# Editing a nanobody against an SCP2 domain from Wenzhouxiangella marina

The site on this SCP2 domain-containing protein from Wenzhouxiangella marina mixes aliphatic, aromatic and methionine side chains with polar groups and stretches of backbone, spread over helices, strands and loops. The chemical problem is to cover an uneven, largely nonpolar surface while leaving its polar groups with partners or access to water. All structures and outcomes here come from a prediction model, and none is a laboratory measurement.

Target sequence: MPSHFHPDKIRDINATVRYVITGQGVWNITVSGGRVIVDQSDRPADATITMSAEDFMGLQSGTLNPMTAFMAGRVAIQGDLDTVLRFQSVFGQ

Starting binder, a 119-residue nanobody (VHH): QVKLQESGGGLVQPGGSLRLSCASSVPVSSILEMGWYRQAPGKQRELVAGILIDGITNYADSVKGRFTISRDDAKNTVFLQMNSLTTEDTAVYYCNALRIFGFLLGNYWGQGTQVTVSS

A model of the two together, with the target as the first chain:
């Protein structure tokens, strides 16, 4: 998949995805009005992705395989899955 | 995995200038937010400047008007131009990147570059 951000893909997105790394922190990524906002406040999101600090560190270091973690249920996704997939398309890879 | 390499630190006199570089192993145009943090001896690491994927910048109050963050997509590099330096700017400066990879958010740090402002 392409690994580059494509600004044209965010013009019609209005959503927040919250990333929770238990014991480490929270990041809210908001796309609205063609802009991206990152903050760490406690506020509502359209979807929340949660994992433990241990699993986050393993994924970051490469000692935990992402497919293995997902298949084992170690990454939880709550809320609007379509929003998560749209964020993957816009920002991921 | 994003790898970040800082360069451009050194010794400079008060009032002088330095330009820091942070080279990225992935296209900087794909990184959600890149930034510079600094840590002086005995102090906590603090945000200096950030640049979002859409190009919007932000700065700590202590550096506004003196420091400028910029991004060069062709060079895969983020820069911090530091002007009118004072001894209070002495610190190790760290490059930071937030990247969405799949459904994960990655928070990556470089090893740092020393900036020393001294007579």
């Amino acid at each position: 998949m392409p690994s580059h951000f494509h600004p044209d893909k965010i013009r019609d997105i209005n959503a927040t995805v919250r990333y929770v790394i238990t014991g480490q922190g929270v990041w809210n990524i908001t796309v609205s009005g063609g802009r991206v906002i990152v903050d760490q406040s406690d506020r509502p999101a359209d979807a929340t992705i949660t994992m433990s600090a241990e699993d986050f560190m393993g994924l970051q270091s490469g000692t935990l395989n992402p497919m293995t973690a997902f298949m084992a249920g170690r990454v939880a996704i709550q809320g609007d899955l379509d929003t998560v997939l749209r964020f993957q398309s816009v920002f991921g890879q | 995995q994003v790898k970040l390499q800082e360069s451009g630190g050194g010794l400079v006199q008060p009032g002088g200038s330095l330009r820091l570089s942070c080279a990225s192993s992935v296209p900087v145009s794909s990184i959600l937010e890149m930034g510079w943090y600094r840590q002086a001896p005995g102090k906590q690491r603090e945000l200096v400047a950030g640049i979002l994927i859409d190009g919007i910048t932000n700065y700590a109050d202590s550096v506004k008007g003196r420091f400028t963050i910029s991004r060069d997509d062709a060079k895969n590099t983020v820069f911090l131009q530091m002007n009118s330096l004072t001894t209070e700017d002495t610190a190790v400066y760290y490059c930071n990147a937030l990247r969405i990879f799949g459904f994960l958010l990655g928070n990556y740090w470089g090893q740092g570059t020393q900036v020393t402002v001294s007579s």

Residues are numbered sequentially along each chain, not by an antibody scheme. Every edit is in the binder, and each trial is made from and compared with the running best, initially the starting design.

1. Y108I, in CDR3, is expected to reduce affinity sharply. Binder Tyr108 lies against target Gln60, and with isoleucine in its place the model finds no reliable binding arrangement. A broad ring may cover the glutamine in a way that a short, branched side chain cannot. The starting design stays.

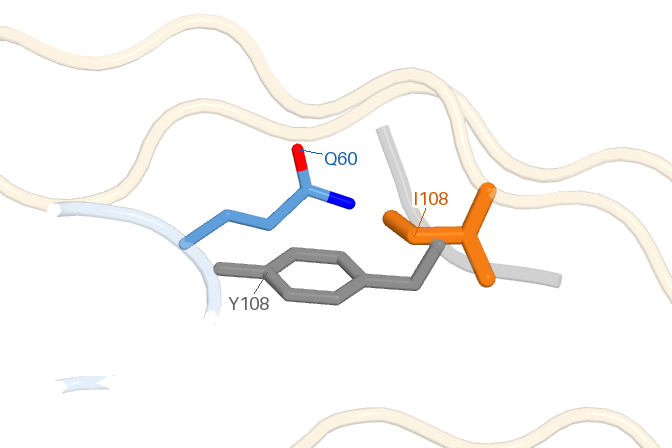
Y108I beside target Gln60, with the old side chain in gray, the new one in orange and target residues in blue. Dashes in these pictures mark polar contacts in a single prediction; the discussion ignores those that don't recur across predictions.

2. E33W + L98A, in CDR1 and CDR3, makes the nanobody much less likely to bind, by the model. Binder Glu33 only grazes target Val38, while binder Leu98 rests on target Trp27. The variant cannot be placed with confidence. Crowding by the new tryptophan and loss of the leucine's nonpolar contact are both plausible causes, and the trial does not separate them. Both edits are dropped.

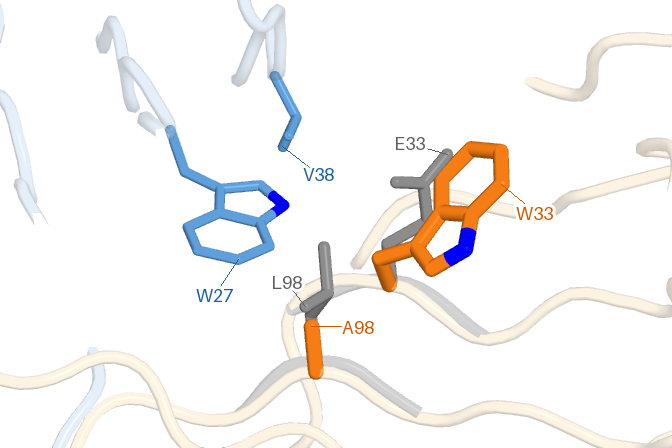
E33W + L98A, laid onto the earlier design's pose, with target Trp27 and Val38.

3. I53S, in CDR2, is predicted to impair binding severely. Binder Ile53 sits against target Phe5 and Val36, and the serine variant has no dependable docking position. A small hydroxyl side chain probably leaves this hydrophobic patch uncovered. Isoleucine is retained.

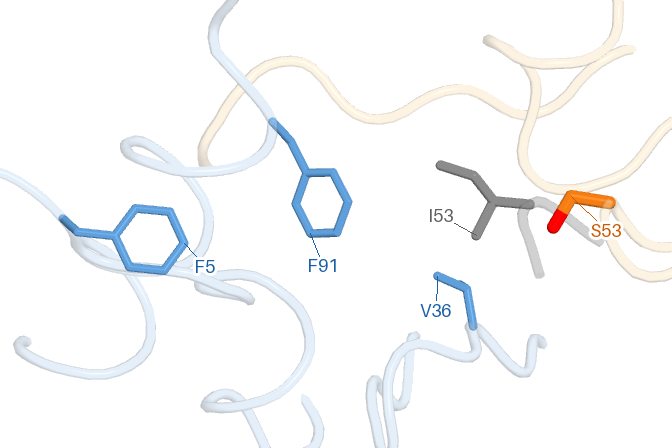
I53S with target Phe5, Val36 and Phe91.

4. With S29L, in CDR1, predicted binding is reduced. Binder Ser29 brushes target His4 and Phe5, whereas the leucine variant forms a hydrogen bond between its main chain and that of Phe5. The contacts do not explain the decline, though the larger side chain gains no clear packing of its own. The edit is set aside.

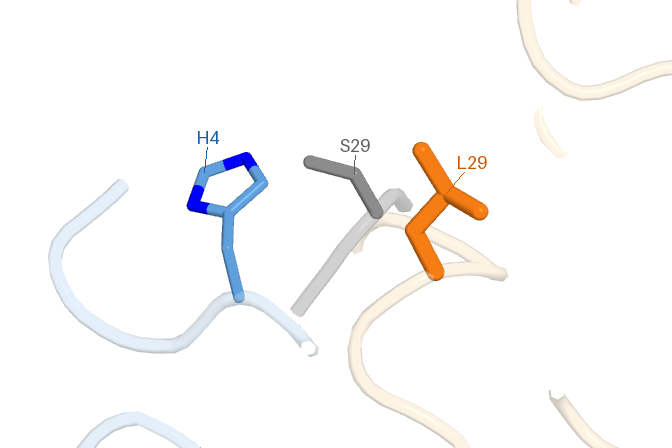
S29L near target His4.

5. F101I, in CDR3, is expected to enhance affinity greatly. Binder Phe101 makes only glancing contact with target Gln93, but isoleucine settles against target Leu59, Pro66 and Gln93. Elsewhere, binder Gln1 picks up contact with target Gly62, binder Asp54 with target Phe5, and binder Ile100 with target Gly92. The compact side chain seems to fit where the ring does not, perhaps letting the whole nanobody seat more closely. This variant becomes the running best.

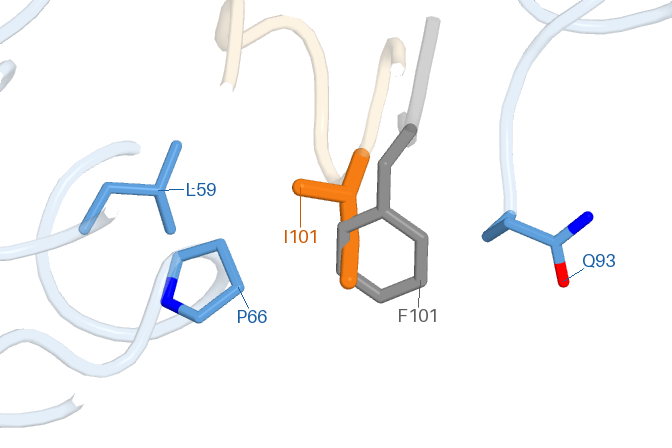
F101I with target Leu59, Pro66 and Gln93.

6. I56T + G102A, in CDR2 and CDR3, is predicted to improve binding. Binder Ile56 hardly reaches target Arg35, and threonine has no lasting target contact. Binder Gly102 skims target Pro66, Phe70, Gln88 and Gln93, while alanine nestles against target Pro66 and Met67 and makes a main-chain hydrogen bond with the backbone of Gln93. Binder Leu104 trades target Pro66 for Phe70, and binder Gln1 loses its packing with target Gly62.

Alanine may add nonpolar contact and stiffen the loop, and threonine may suit an exposed position, but neither edit is tested alone. Both are carried forward.

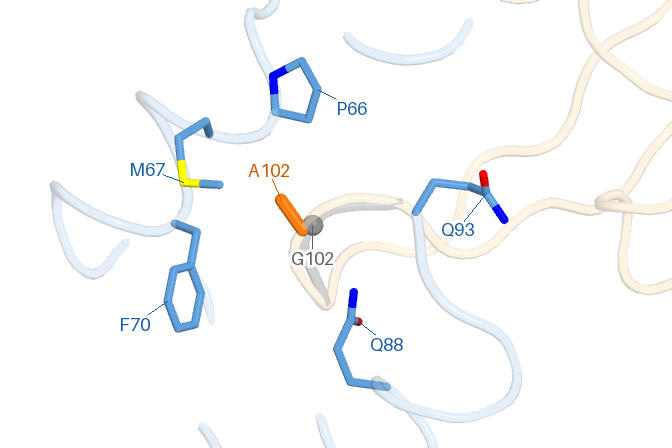
G102A with target Pro66, Met67, Phe70, Gln88 and Gln93.

7. L52T, in CDR2, makes the design more likely to bind, by the model. Binder Leu52 leans on target Val38. Threonine instead touches target Val36 and hydrogen-bonds to its backbone. Binder Glu33 now meets Val38, binder Asp54 meets target Arg35, and binder Gln1 exchanges a hydrogen bond to target Gly62 for packing. Threonine plausibly suits this strand because it offers a hydroxyl to the main chain along with a little nonpolar surface. The edit joins the running best.

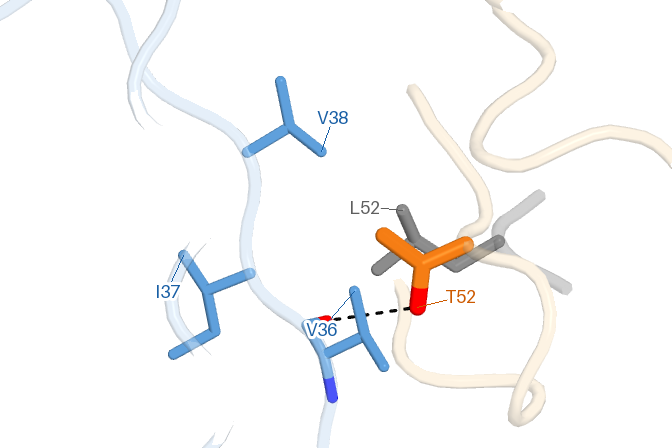
L52T beside target Val36, Ile37 and Val38.

8. Predicted binding is greatly reduced by Y108D, in CDR3. Aspartate gives up the tyrosine's contact with target Gln60 and finds no stable replacement. The backbone of binder Asn107 gains a hydrogen bond to Gln60, but binder Leu32 leaves target Val38 and binder Ile101 leaves target Pro66. Since neither isoleucine nor aspartate substitutes well, the reach and flat face of tyrosine probably matter. Tyr108 stays.

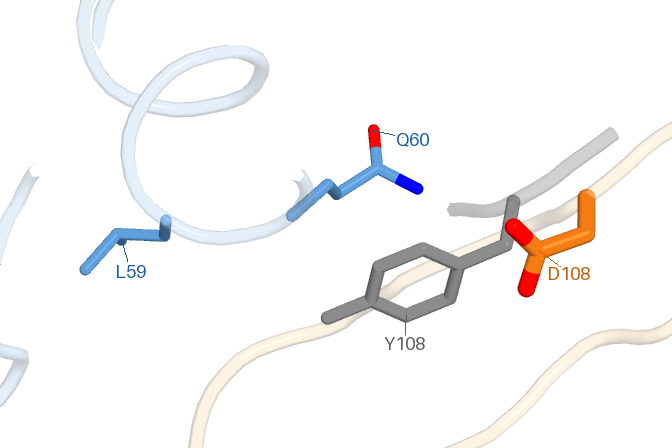
Y108D with target Leu59 and Gln60.

9. L104I, in CDR3, is expected to reduce affinity substantially. Binder Leu104 sits among target Met51, Leu59, Phe70 and Val75. Isoleucine keeps most of this environment but touches target Pro66 in place of Phe70. The backbone of binder Phe103 loses its hydrogen bond to target Tyr19, and new hydrogen bonds from binder Arg99 and Asn107 do not appear to compensate. These isomers are similarly hydrophobic, so shape is the likely issue: branching next to the backbone may displace the loop. Leucine is kept.

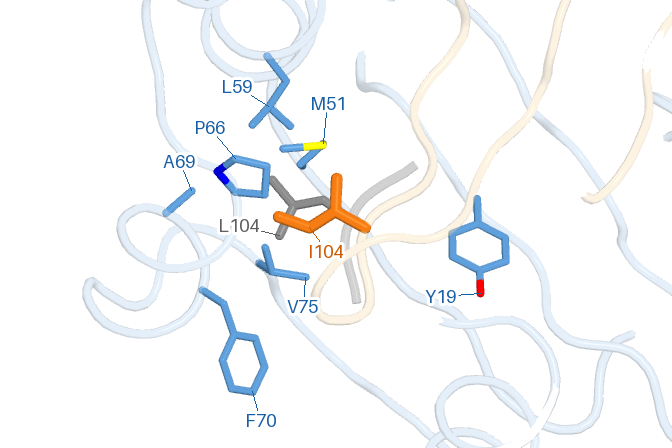
L104I among target Met51, Leu59, Pro66, Phe70 and Val75.

10. I101W, in CDR3, is predicted to impair binding. In the running best, binder Ile101 rests mainly on target Pro66. Tryptophan keeps that contact and adds target Gln93, so lost contacts do not explain the result. Both phenylalanine and tryptophan fare worse than isoleucine here, which suggests a preference for a compact aliphatic group. The running best is unchanged.

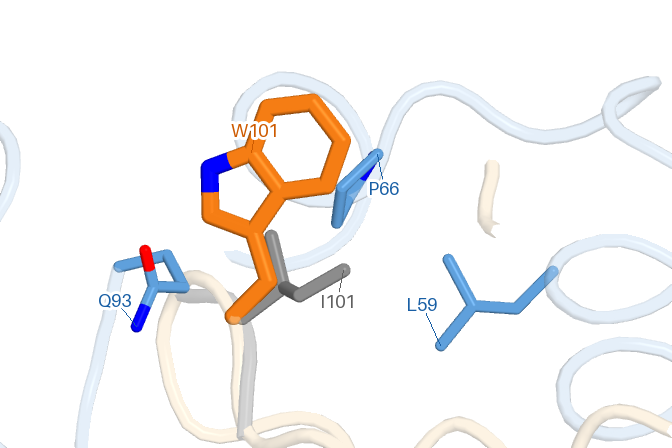
I101W with target Leu59, Pro66 and Gln93.

11. L105H, in CDR3, leaves the nanobody far less likely to bind, by the model. Binder Leu105 lies in an aromatic cluster of target Tyr19, Trp27 and Phe56, and the histidine variant yields no trustworthy complex. Burying imidazole nitrogens probably costs hydration that this pocket cannot repay, and the flat ring may also fit poorly. The edit is not kept.

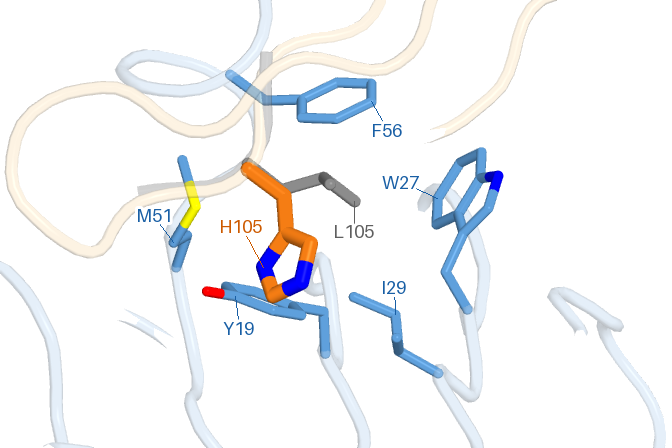
L105H, laid onto the earlier design's pose, with target Tyr19, Trp27 and Phe56.

12. With A102F, in CDR3, predicted binding is essentially unchanged. Phenylalanine touches target Pro66 and Met67, as alanine does, and its backbone hydrogen-bonds to that of target Gln93. The position apparently has room for a ring without rewarding it. Alanine remains in the running best.

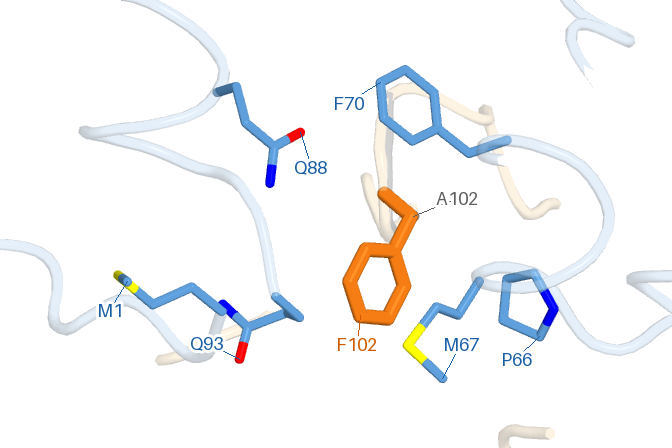
A102F with target Pro66, Met67, Phe70 and Gln93.

13. A102L, in CDR3, is expected to leave affinity about the same. Leucine also lies against target Pro66 and Met67, so a small side chain seems sufficient there. Binder Leu104 shifts from target Phe70 to Pro66 without evident cost, which suggests that the same shift does not by itself explain trial 9. Ala102 is retained.

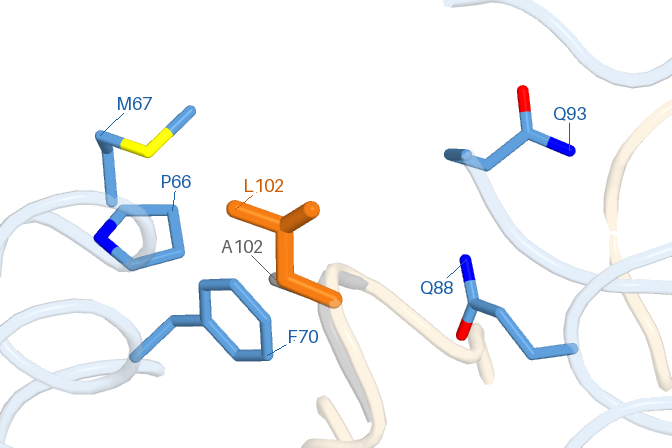
A102L with target Pro66, Met67, Phe70 and Gln93.

14. L104R, in CDR3, is predicted to impair binding heavily. Like leucine, arginine contacts target Met51, Leu59 and Val75, but it loses target Phe70. It forms a salt bridge with target Asp55 and a hydrogen bond to the backbone of target Arg74, while coming close to that residue's positive charge. The hydrogen bond from binder Phe103 to target Tyr19 again disappears, and binder Ala102 leaves target Met67. The salt bridge probably cannot offset a long, charged side chain in a pocket that fits leucine. The variant is discarded.

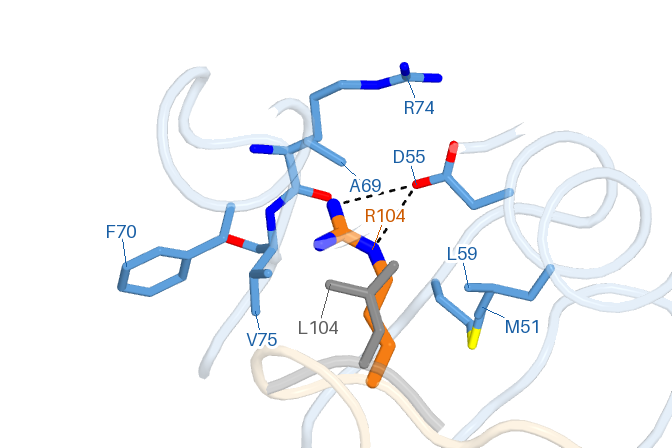
L104R with target Met51, Asp55, Leu59, Phe70, Arg74 and Val75.

15. L105Y + N107Y, both in CDR3, is expected to reduce affinity drastically. Binder Leu105 contacts target Tyr19, Trp27 and Phe56, and binder Asn107 also touches Phe56. With tyrosine at both positions, the model settles on no convincing placement. Overcrowding is plausible and would agree with the histidine result at 105, but either edit could be responsible. Neither is carried forward.

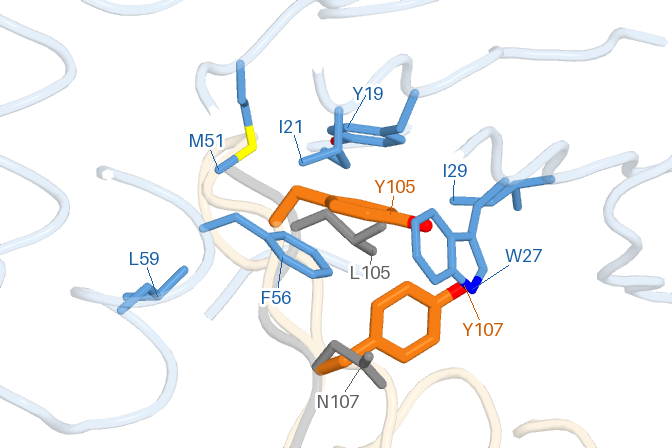
L105Y + N107Y, laid onto the earlier design's pose, with target Tyr19, Trp27 and Phe56.

16. Predicted binding is reduced by N107L, in CDR3. Leucine keeps the asparagine's contact with target Phe56, adds target Trp27, and hydrogen-bonds through its backbone to target Gln60. However, binder Ile101 loses target Pro66, binder Ala102 loses target Met67, and binder Leu32 moves from target Val38 to Val36. The local gain may come at the price of shifting the loop's other contacts. Asparagine stays.

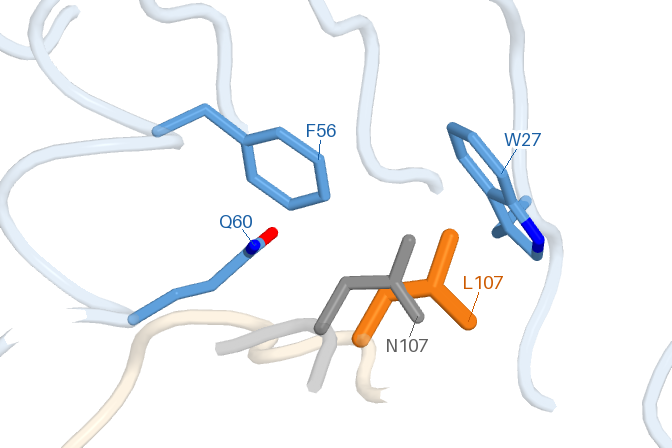
N107L with target Trp27, Phe56 and Gln60.

17. I53D + L104V, in CDR2 and CDR3, makes the design much less likely to bind, by the model. Binder Ile53 covers target Phe5, Val36 and Phe91, and aspartate keeps only Phe91. Valine at 104 holds target Met51, Leu59 and Val75 but loses Phe70. Binder Phe103 loses its hydrogen bond to target Tyr19, binder Leu105 leaves target Phe56, and binder Tyr108 leaves target Gln60. The edits echo earlier setbacks, a polar group at 53 and early branching at 104, but their shares cannot be separated. Both are dropped.

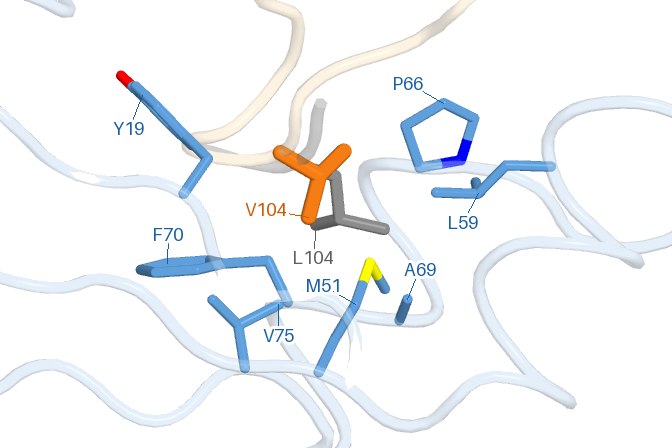
L104V among target Met51, Leu59, Phe70 and Val75.

The best design overall is the one from trial 7. It carries L52T + I56T + F101I + G102A and is predicted to bind far better than the starting nanobody, with a confidently modelled interface.

Final sequence: QVKLQESGGGLVQPGGSLRLSCASSVPVSSILEMGWYRQAPGKQRELVAGITIDGTTNYADSVKGRFTISRDDAKNTVFLQMNSLTTEDTAVYYCNALRIIAFLLGNYWGQGTQVTVSS

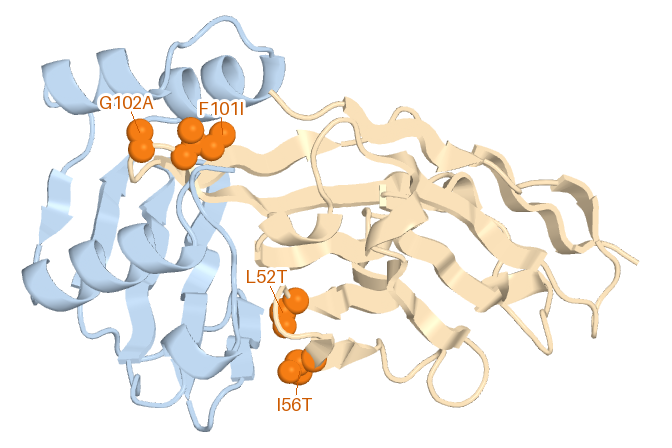
The whole final complex, with the target in pale blue, the binder in pale orange and the side chains that differ from the start as orange spheres.

For this target, the predictions favor a CDR3 of closely fitted, mostly nonpolar side chains. Binder position 104 prefers leucine against target Met51, Leu59, Phe70 and Val75, and position 105 prefers leucine among target Tyr19, Trp27 and Phe56. Position 101 favors isoleucine by target Pro66, and 108 favors tyrosine against target Gln60. At 102, alanine, leucine and phenylalanine serve about equally. Binder Phe103 is never edited, but it contacts target Phe70, Val84, Leu85 and Gln88, and its backbone hydrogen bond to target Tyr19 is lost whenever Leu104 is replaced.

In CDR2, the predictions favor hydrophobic isoleucine at 53, over target Phe5, Val36 and Phe91, beside a threonine at 52 that can hydrogen-bond to the backbone of target Val36.

They disfavor polar replacements at 53 and 105, charge or early branching at 104, aromatic rings at 101, shorter nonaromatic side chains at 108, and leucine at 29 or 107. An added contact, hydrogen bond or salt bridge is no assurance of better predicted binding, especially when established contacts slip elsewhere.